The starting design is an antibody Fv docked against a KTSC domain-containing protein from Bacillus. Nothing here has been assayed: the structures and all effects on binding are a model's predictions.

Target: MKRDPVQSTAMKSVGYEVAKQIVEVEFPDGDVYQYYPVPENIYKEFITADSLGTFFNKHIKPHYECRRINK

Starting design: VH: EVKLVESGGGLVKPGGSLKLSCAASGFASRKDELSWVRQTADKRLEWVASILLVTFTFYSGSVKGRFTISRDIARNILYLQMSSLRSEDTAMYYCARFIFNANEPFYWGQGTLVTVSA VL: DVVVTQTPLSLPVSLGDQASISCRSSQSLLSTLGHNYLEWYLQKPGQSPKLLIYKASNRASGVPDRFSGSGSGTDFTLKISRVEAEDLGVYYCFQSASGPYTFGGGTKLEIK

In silico complex, binder last:
């Protein structure tokens, strides 16, 4: 999945796959996780939030299934 | 002060190509959704395409496969590359900043006219 | 695709009257965050559209309090409590809940 670099202490890059509603997050330690199914409008709220880390911890991490896709 | 200024409109033949530009000033955030919206002579508004960050792009069905939205973050310029133009693409093209956050202003440019005619 | 349908297409009013414009969506615009992704715009003659209402009920900065938005899910209303001459133009609703984004067909506010 293509990701964009972001200005955040909580994550390095983020991406979204519309058809499967997958948010992909690269963390500072190099781990990459996918969260699903995240609605498109939630992803847009996420990437436009004042703090990506705060939004992620409040509205994405506790509410969606995830998997780590790298080792 | 936030400004959006469109350019690159003009007269083009059916099947032709044109590249629109939108110079944005007064904001430096990559967190905004930047969009192209067009208005036809009958005053109908049609959303054309949007970009969030650099890689998340999406299009109206009427332009998908023919138009490409892109941006130059460093120069703060939004682009619309149009190809395979048709008469129904004739419209005033606006650059717009769509915001889901209540704390930031909403802005539309003045528009640039695209006429597709033989 | 999400279709938004605006009624009426033309709305003649007298100054000082209340005006009401309806927008109906083919799918719910309500998110799991409790937000409705519906906006209202006014385009005055010779100008670009300007935002009036976002997330169904929030007035944009500088918009007079005689404008109010209401509704949730699929049914939304814009009300002008006392129409003034500067309110003339075409009103559009717009959904941004799901791409492709879509505008309503417009409502022309006319003063007799």
């Amino acid at each position: 999945m293509k990701r964009d670099p972001v200005q955040s202490t909580a994550m390095k890059s983020v991406g979204y796959e519309v058809a499967k509603q997958i948010v992909e997050v690269e963390f500072p330690d190099g781990d990459v996780y996918q969260y699903y199914p995240v609605p498109e409008n939630i992803y847009k709220e996420f990437i436009t939030a004042d703090s990506l880390g705060t939004f992620f911890n409040k509205h994405i991490k506790p509410h969606y299934e995830c998997r780590r896709i790298n080792k | 002060e936030v400004k959006l200024v469109e350019s690159g409109g003009g007269l083009v033949k059916p099947g032709g190509s044109l590249k629109l530009s939108c110079a944005a000033s007064g904001f430096a955030s990559r967190k905004d959704e930047l969009s192209w919206v067009r208005q036809t002579a009958d005053k109908r508004l049609e959303w054309v395409a949007s970009i969030l960050l650099v890689t998340f792009t999406f299009y109206s069905g009427s332009v998908k496969g023919r138009f490409t939205i892109s941006r130059d973050i460093a120069r703060n310029i939004l682009y619309l590359q149009m190809s395979s133009l048709r008469s129904e693409d004739t419209a005033m093209y606006y650059c717009a900043r769509f915001i889901f956050n209540a704390n930031e202003p909403f802005y539309w440019g003045q528009g640039t006219l695209v006429t597709v005619s033989a | 695709d999400v279709v938004v349908t605006q009624t009426p297409l033309s709305l003649p009013v007298s100054l000082g009257d209340q005006a009401s414009i309806s927008c109906r969506s083919s799918q719910s615009l309500l998110s799991t965050l409790g937000h409705n992704y519906l906006e209202w715009y006014l385009q005055k003659p010779g100008q670009s559209p300007k935002l009036l209402i976002y997330k169904a009920s929030n007035r944009a900065s500088g918009v007079p309090d005689r404008f109010s938005g209401s509704g949730s899910g699929t049914d939304f209303t814009l009300k002008i409590s006392r129409v003034e001459a500067e309110d003339l133009g075409v009103y559009y609703c717009f959904q941004s809940a799901s791409g492709p984004y879509t505008f309503g067909g417009g409502t022309k506010l006319e003063i007799k």

Numbering runs sequentially along each chain, and antibody residues are marked heavy or light. The Fv straddles the target helix running from E40 to T48. CDR-H2 covers target I47 and reaches D4 and Y16 on the strands, while CDR-H1 touches the A49–D50 loop and CDR-H3 rests on K44. The light chain hydrogen-bonds to target E40, N41, K44 and E45, and light L33 lies against I42, F55 and H59. Each design is built from the best one so far, which I call the reference.

## Design 1: heavy L52P, light Y37L

With heavy L52P and light Y37L, predicted affinity decreases sharply. In the reference, heavy L52 in CDR-H2 rests on target K44 and I47, and light Y37 in CDR-L1 lies against N41 and hydrogen-bonds to E45. The variant cannot be placed reliably, so its contacts are unknown. Proline may distort the loop and leucine lacks tyrosine's hydroxyl; either could be responsible.

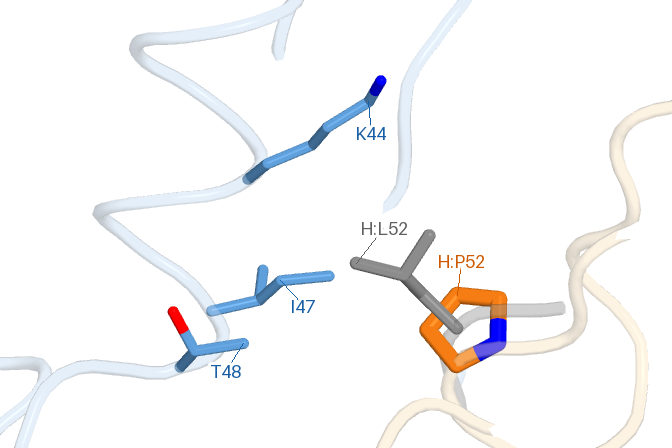
Heavy L52P laid onto the earlier pose near target K44, I47 and T48, with the old side chain gray, the new one orange and target residues blue. Here and below, any dashes link polar atoms that lie close in one sampled model; the description keeps to bonds found in a majority of the models.

## Design 2: heavy N101R, light S96N

Heavy N101R with light S96N likely makes a tighter binder. In CDR-H3, heavy N101 only grazes target T48 and D50, whereas the longer arginine hydrogen-bonds to the T48 backbone and brings positive charge toward an acidic loop. Light 96 in CDR-L3 just brushes K44 either way. Arginine is the likelier contributor, though it is not tested alone. Both replacements enter the reference.

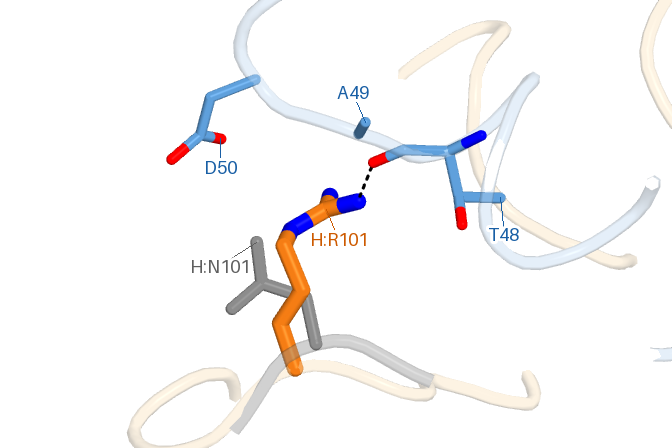
Heavy N101R with target T48, A49 and D50.

## Design 3: heavy L53K

The heavy L53K variant's predicted affinity sinks below the reference. Lysine lies against target D4 and I47, as leucine does, but forms no salt bridge with D4. I suspect its charge is poorly accommodated beside the nonpolar I47.

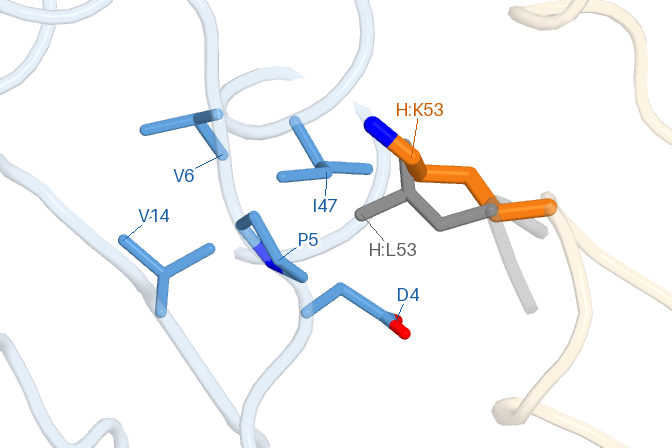
Heavy L53K with target D4, P5, V6, V14 and I47.

## Design 4: heavy L53I

With heavy L53I, predicted affinity is maintained. Isoleucine keeps the packing against target D4 and I47, although neighboring heavy V54 loses its backbone hydrogen bond to D4. Nonpolar character seems to matter more here than exact shape. Leucine stays.

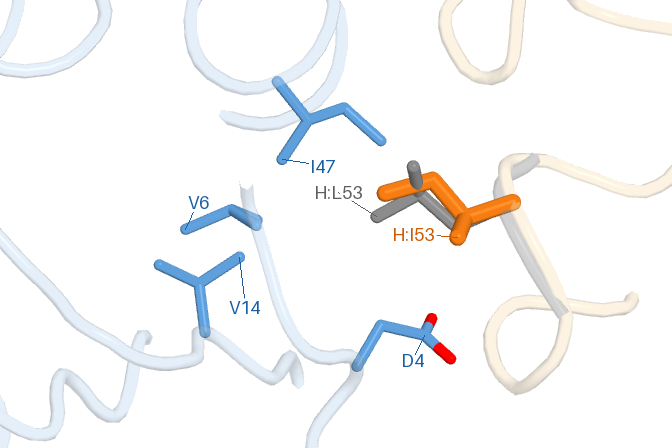
Heavy L53I with target D4, V6, V14 and I47.

## Design 5: light G99S

Light G99S likely tightens binding relative to the reference. Glycine in CDR-L3 can offer target E40 only a backbone hydrogen bond. Serine keeps that and adds one from its hydroxyl, a good partner for a carboxylate, which plausibly explains the gain. It is carried forward.

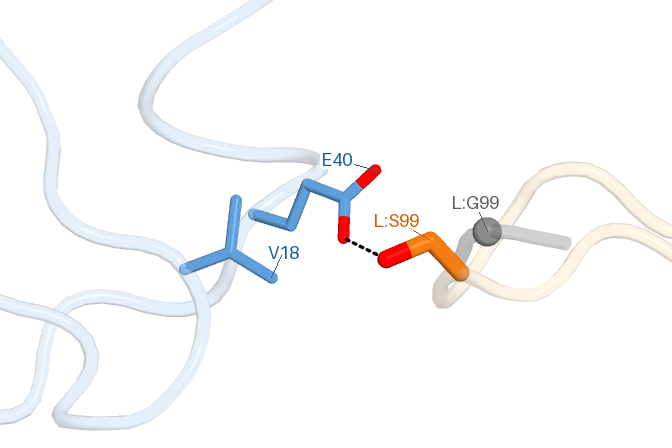
Light G99S with target V18 and E40.

## Design 6: heavy L52F, light S31T

With heavy L52F and light S31T, affinity probably falls below the reference. Phenylalanine extends the packing from target K44 and I47 to T48, and threonine in CDR-L1 settles against N41, which serine only skims. But heavy E33 loses its salt bridge to K44, and the light S99 backbone and light Y101 lose hydrogen bonds to E40. The added bulk may push these polar partners apart.

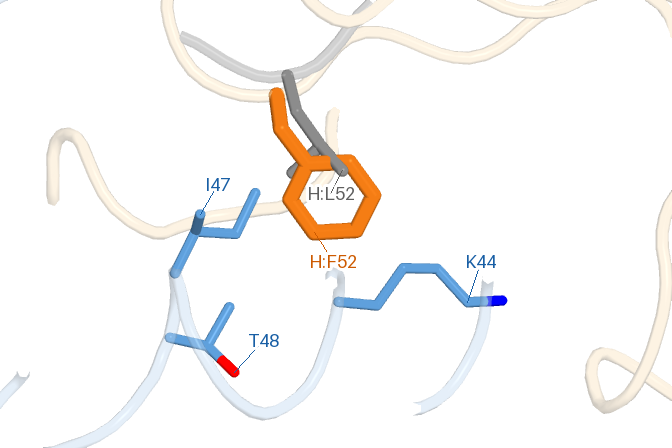
Heavy L52F with target K44, I47 and T48.

## Design 7: light S31N

The light S31N variant's predicted affinity holds steady. Where serine hardly reaches the helix, asparagine hydrogen-bonds to target N41 and E45 and rests on I42. The light N96 backbone also gains a bond to K44, but light K55 loses its salt bridge to E45. Gains and loss apparently cancel, and serine stays.

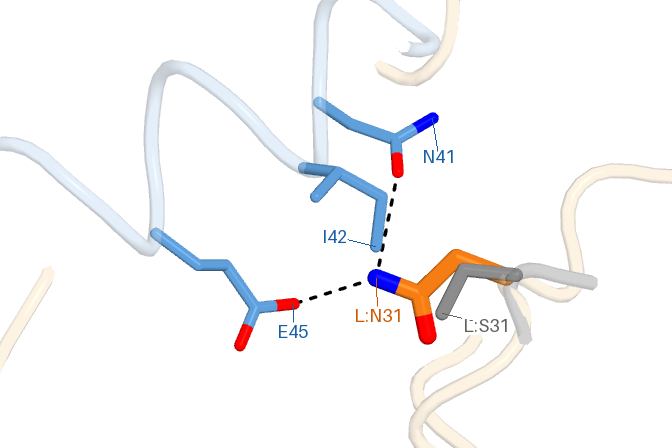
Light S31N with target N41, I42 and E45.

## Design 8: heavy T55I, light Y101F

Heavy T55I with light Y101F likely makes a much looser binder. Each removes a hydroxyl. Isoleucine keeps the backbone bond to target D4 and adds packing on R3, but cannot make threonine's side-chain bond to D4. Phenylalanine loses tyrosine's hydrogen bonds to E40 and K44. Heavy F58 gains contact with E40, yet packing seems a poor substitute for bonds to these charged residues. I cannot say which replacement costs more.

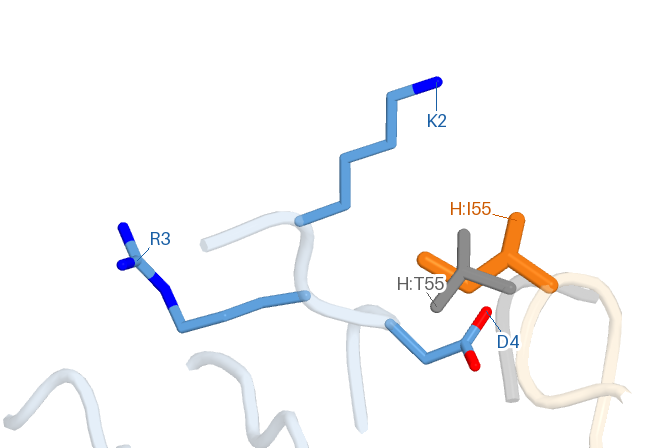
Heavy T55I with target K2, R3 and D4.

## Design 9: heavy N103Y

The heavy N103Y variant's affinity probably stays level with the reference. Neither residue at this CDR-H3 position makes lasting contact with the target, so the ring presumably has nothing to engage. It is not kept.

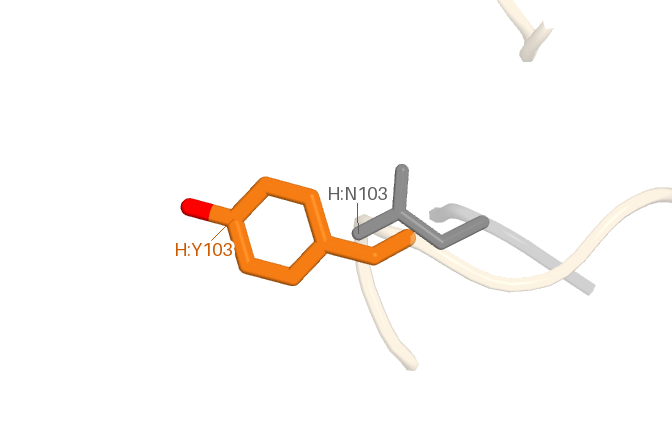
Heavy N103Y, with no target residue close enough to draw.

## Design 10: heavy V54N, heavy F56I

With heavy V54N and F56I, predicted affinity decreases. Heavy 54 loses its backbone hydrogen bond to target D4. At heavy 56, isoleucine keeps Y16 and Y43 but gives up the ring's contacts with K44 and I47, while heavy F58 gains V18 and E40. The cause is unclear, especially since design 4 loses the same D4 bond without a net penalty.

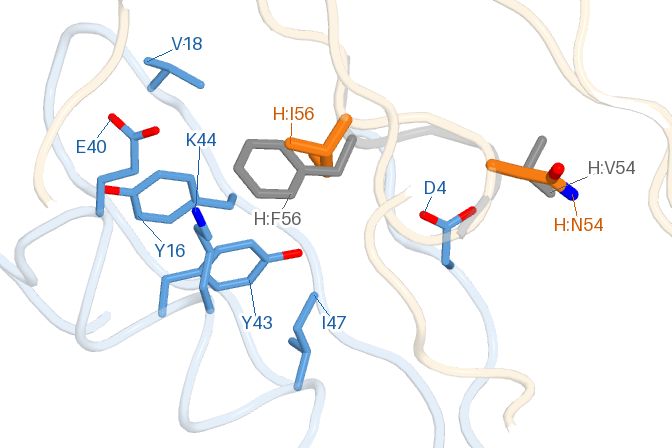
Heavy F56I and V54N with target D4, Y16, V18, E40, Y43, K44 and I47.

## Design 11: heavy L52K, heavy R101Y

Heavy L52K with R101Y likely loosens binding a great deal. Lysine keeps leucine's packing and hydrogen-bonds to target T48, but puts a positive charge near K44. Tyrosine merely leans on T48, whereas arginine in the current reference bonds to that backbone and forms a salt bridge with D50. Both replacements plausibly worsen the charge match.

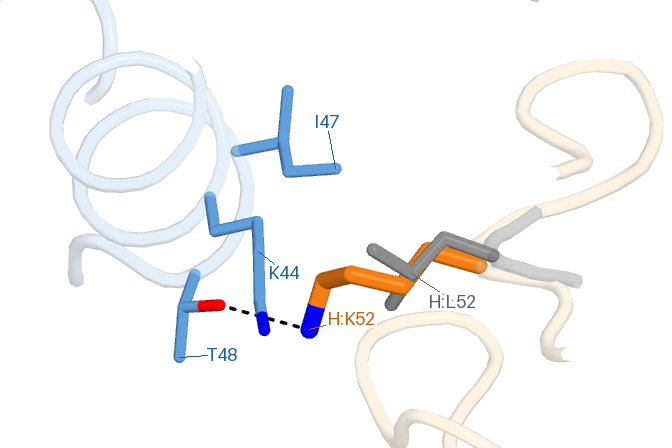
Heavy L52K with target K44, I47 and T48.

## Design 12: light L33P, light S99A

With light L33P and S99A, affinity probably sinks far below the reference. Leucine in CDR-L1 spans target I42, E45, F55 and H59; the compact proline only grazes I42 and H59. Alanine loses serine's hydrogen bonds to E40, and light A97 and Y101 lose theirs to N41 and E40. New contacts from light S31 and T32 apparently cannot offset the disruption of both loops.

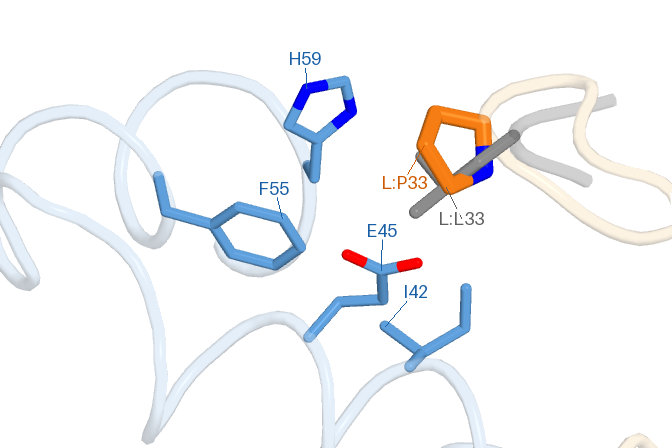
Light L33P with target I42, E45, F55 and H59.

## Design 13: heavy F56V

The heavy F56V variant's predicted affinity increases. Valine keeps target Y16 and Y43 and gives up K44 and I47, and light Y101 loses its bond to E40. In exchange, heavy L52 reaches Y43 and heavy F58 settles on V18 and E40. The smaller side chain seems to let its neighbors seat better. Design 10 shows a similar heavy F58 shift, so its decline may come from heavy V54N or isoleucine's extra bulk. Valine enters the reference.

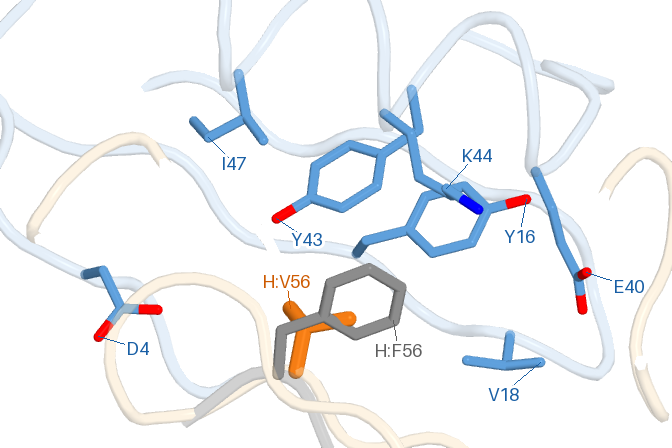
Heavy F56V with target D4, Y16, V18, E40, Y43, K44 and I47.

## Design 14: heavy L53P, light L33F

Heavy L53P with light L33F likely makes a far looser binder. Proline shifts from target D4 toward T48, and heavy V54 trades its backbone bond to D4 for simple packing. Heavy T55 loses K2, and heavy K31 its bond to A49. Phenylalanine keeps I42 and H59 and reaches H63, but leaves E45 and F55. Light Y101 regains E40, yet a distorted CDR-H2, an ill-fitting ring, or both may outweigh that.

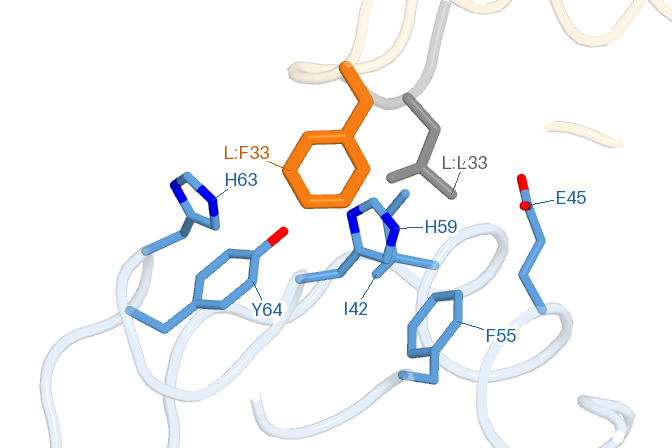
Light L33F with target I42, E45, F55, H59, H63 and Y64.

## Design 15: heavy L52I, light A97F

With heavy L52I and light A97F, affinity probably rises above the reference. Heavy L52 by now touches target Y43 and K44; isoleucine holds both and recovers I47. In CDR-L3, phenylalanine keeps the backbone bond to N41 and adds packing against it, and light Y101 bonds to E40 again. Either replacement could be improving the fit, and both are carried forward.

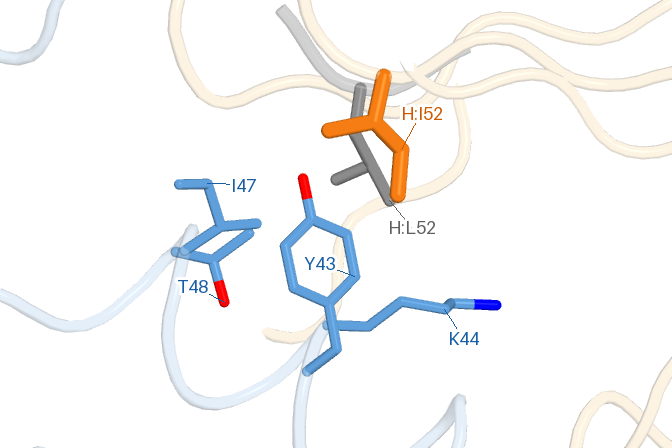
Heavy L52I with target Y43, K44, I47 and T48.

## Design 16: heavy I52D, light S31D

With heavy I52D and light S31D, predicted affinity decreases steeply. Aspartate at heavy 52 hydrogen-bonds to target Y43 but abandons K44 and I47. At light 31 it bonds to N41 and touches I42, but sits close to the like-charged E45. Heavy F58 gains Y16 and K44, while heavy K31 loses T48 and A49 and heavy R101 loses D50. Lost nonpolar packing and charge repulsion are both plausible causes.

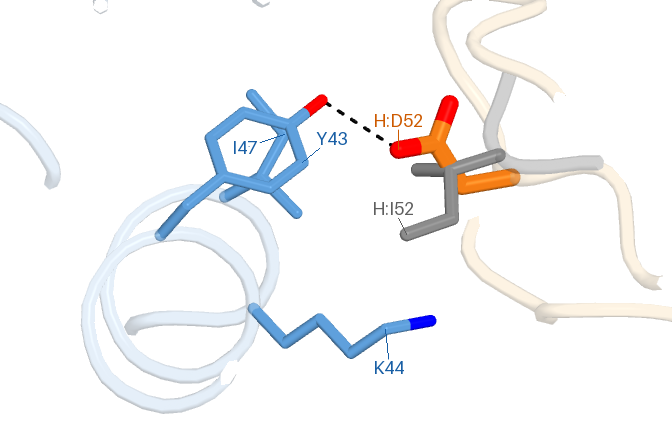
Heavy I52D with target Y43, K44 and I47.

## Design 17: heavy V56F

Heavy V56F likely loosens binding relative to the reference. The restored ring touches target K44 and I47 again, but heavy F58 comes off V18 and E40. This mirrors design 13 and supports the idea that a ring here keeps its neighbor from seating.

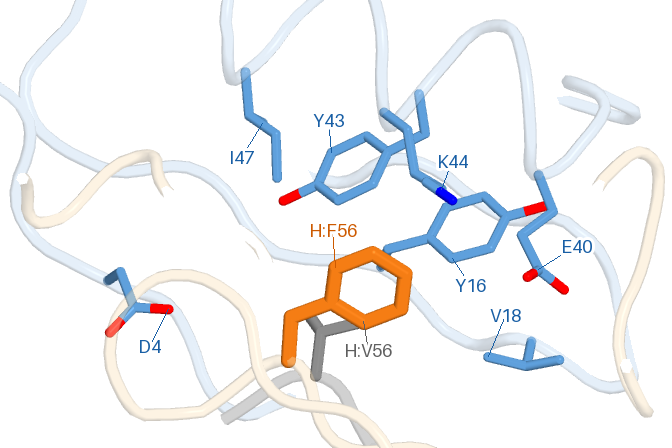
Heavy V56F with target D4, Y16, V18, E40, Y43, K44 and I47.

## Design 18: heavy R30E

The heavy R30E variant's affinity probably matches the reference. This CDR-H1 arginine bonds to the target P5 backbone in the starting design, but now only brushes Q7, and glutamate makes no lasting contact. The position seems too peripheral for charge reversal to matter. Arginine stays.

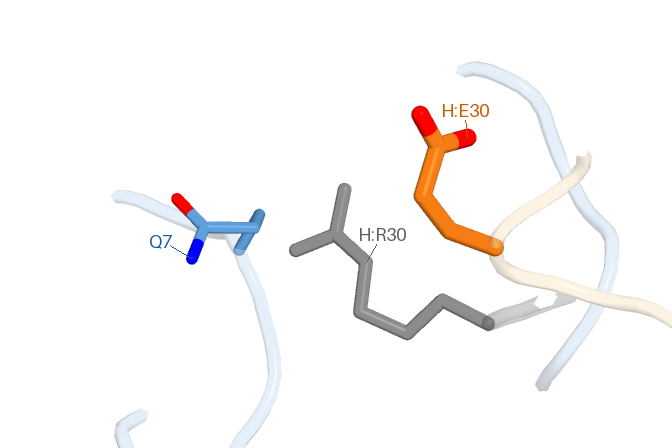
Heavy R30E with target Q7.

## What the target wants

The best overall is design 15, carrying heavy L52I, F56V and N101R with light S96N, A97F and G99S. Its interface is modelled confidently, and it is predicted to bind far better than the start.

Final design: VH: EVKLVESGGGLVKPGGSLKLSCAASGFASRKDELSWVRQTADKRLEWVASIILVTVTFYSGSVKGRFTISRDIARNILYLQMSSLRSEDTAMYYCARFIFRANEPFYWGQGTLVTVSA VL: DVVVTQTPLSLPVSLGDQASISCRSSQSLLSTLGHNYLEWYLQKPGQSPKLLIYKASNRASGVPDRFSGSGSGTDFTLKISRVEAEDLGVYYCFQNFSSPYTFGGGTKLEIK

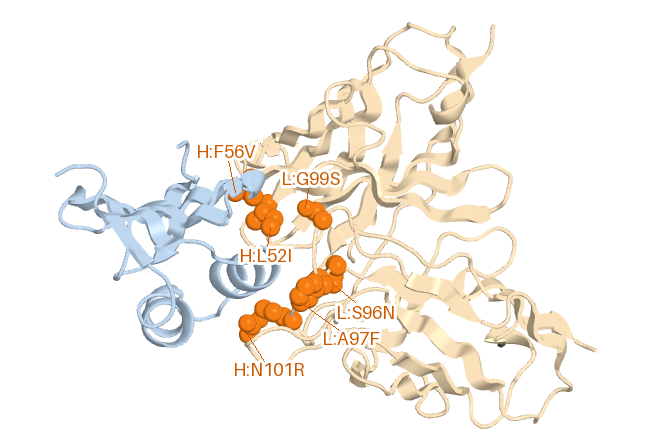
The final complex, with the target pale blue, the binder pale orange and side chains that differ from the start as orange spheres.

The predictions favor medium aliphatic side chains at heavy 52 and 53 against target Y43, K44 and I47, and a small one at heavy 56 that leaves room for heavy F58 on V18 and E40. On the light chain they favor leucine at 33 against I42, F55 and H59, and accept a ring at 97 against N41.

Around that packing, the target's charged residues want polar partners: heavy T55 for D4, light S99 and Y101 for E40, heavy E33 and light Y101 for K44, light Y37 and K55 for E45, and heavy R101 for D50. Heavy 30 and 103 tolerate the replacements tried.

The predictions disfavor lysine at heavy 53 and phenylalanine at heavy 56. From paired replacements, and so less certainly, they also argue against proline in the contact loops, charge at heavy 52, rings at heavy 52 or light 33, an acid beside target E45, and removing the hydroxyls that bond to the target.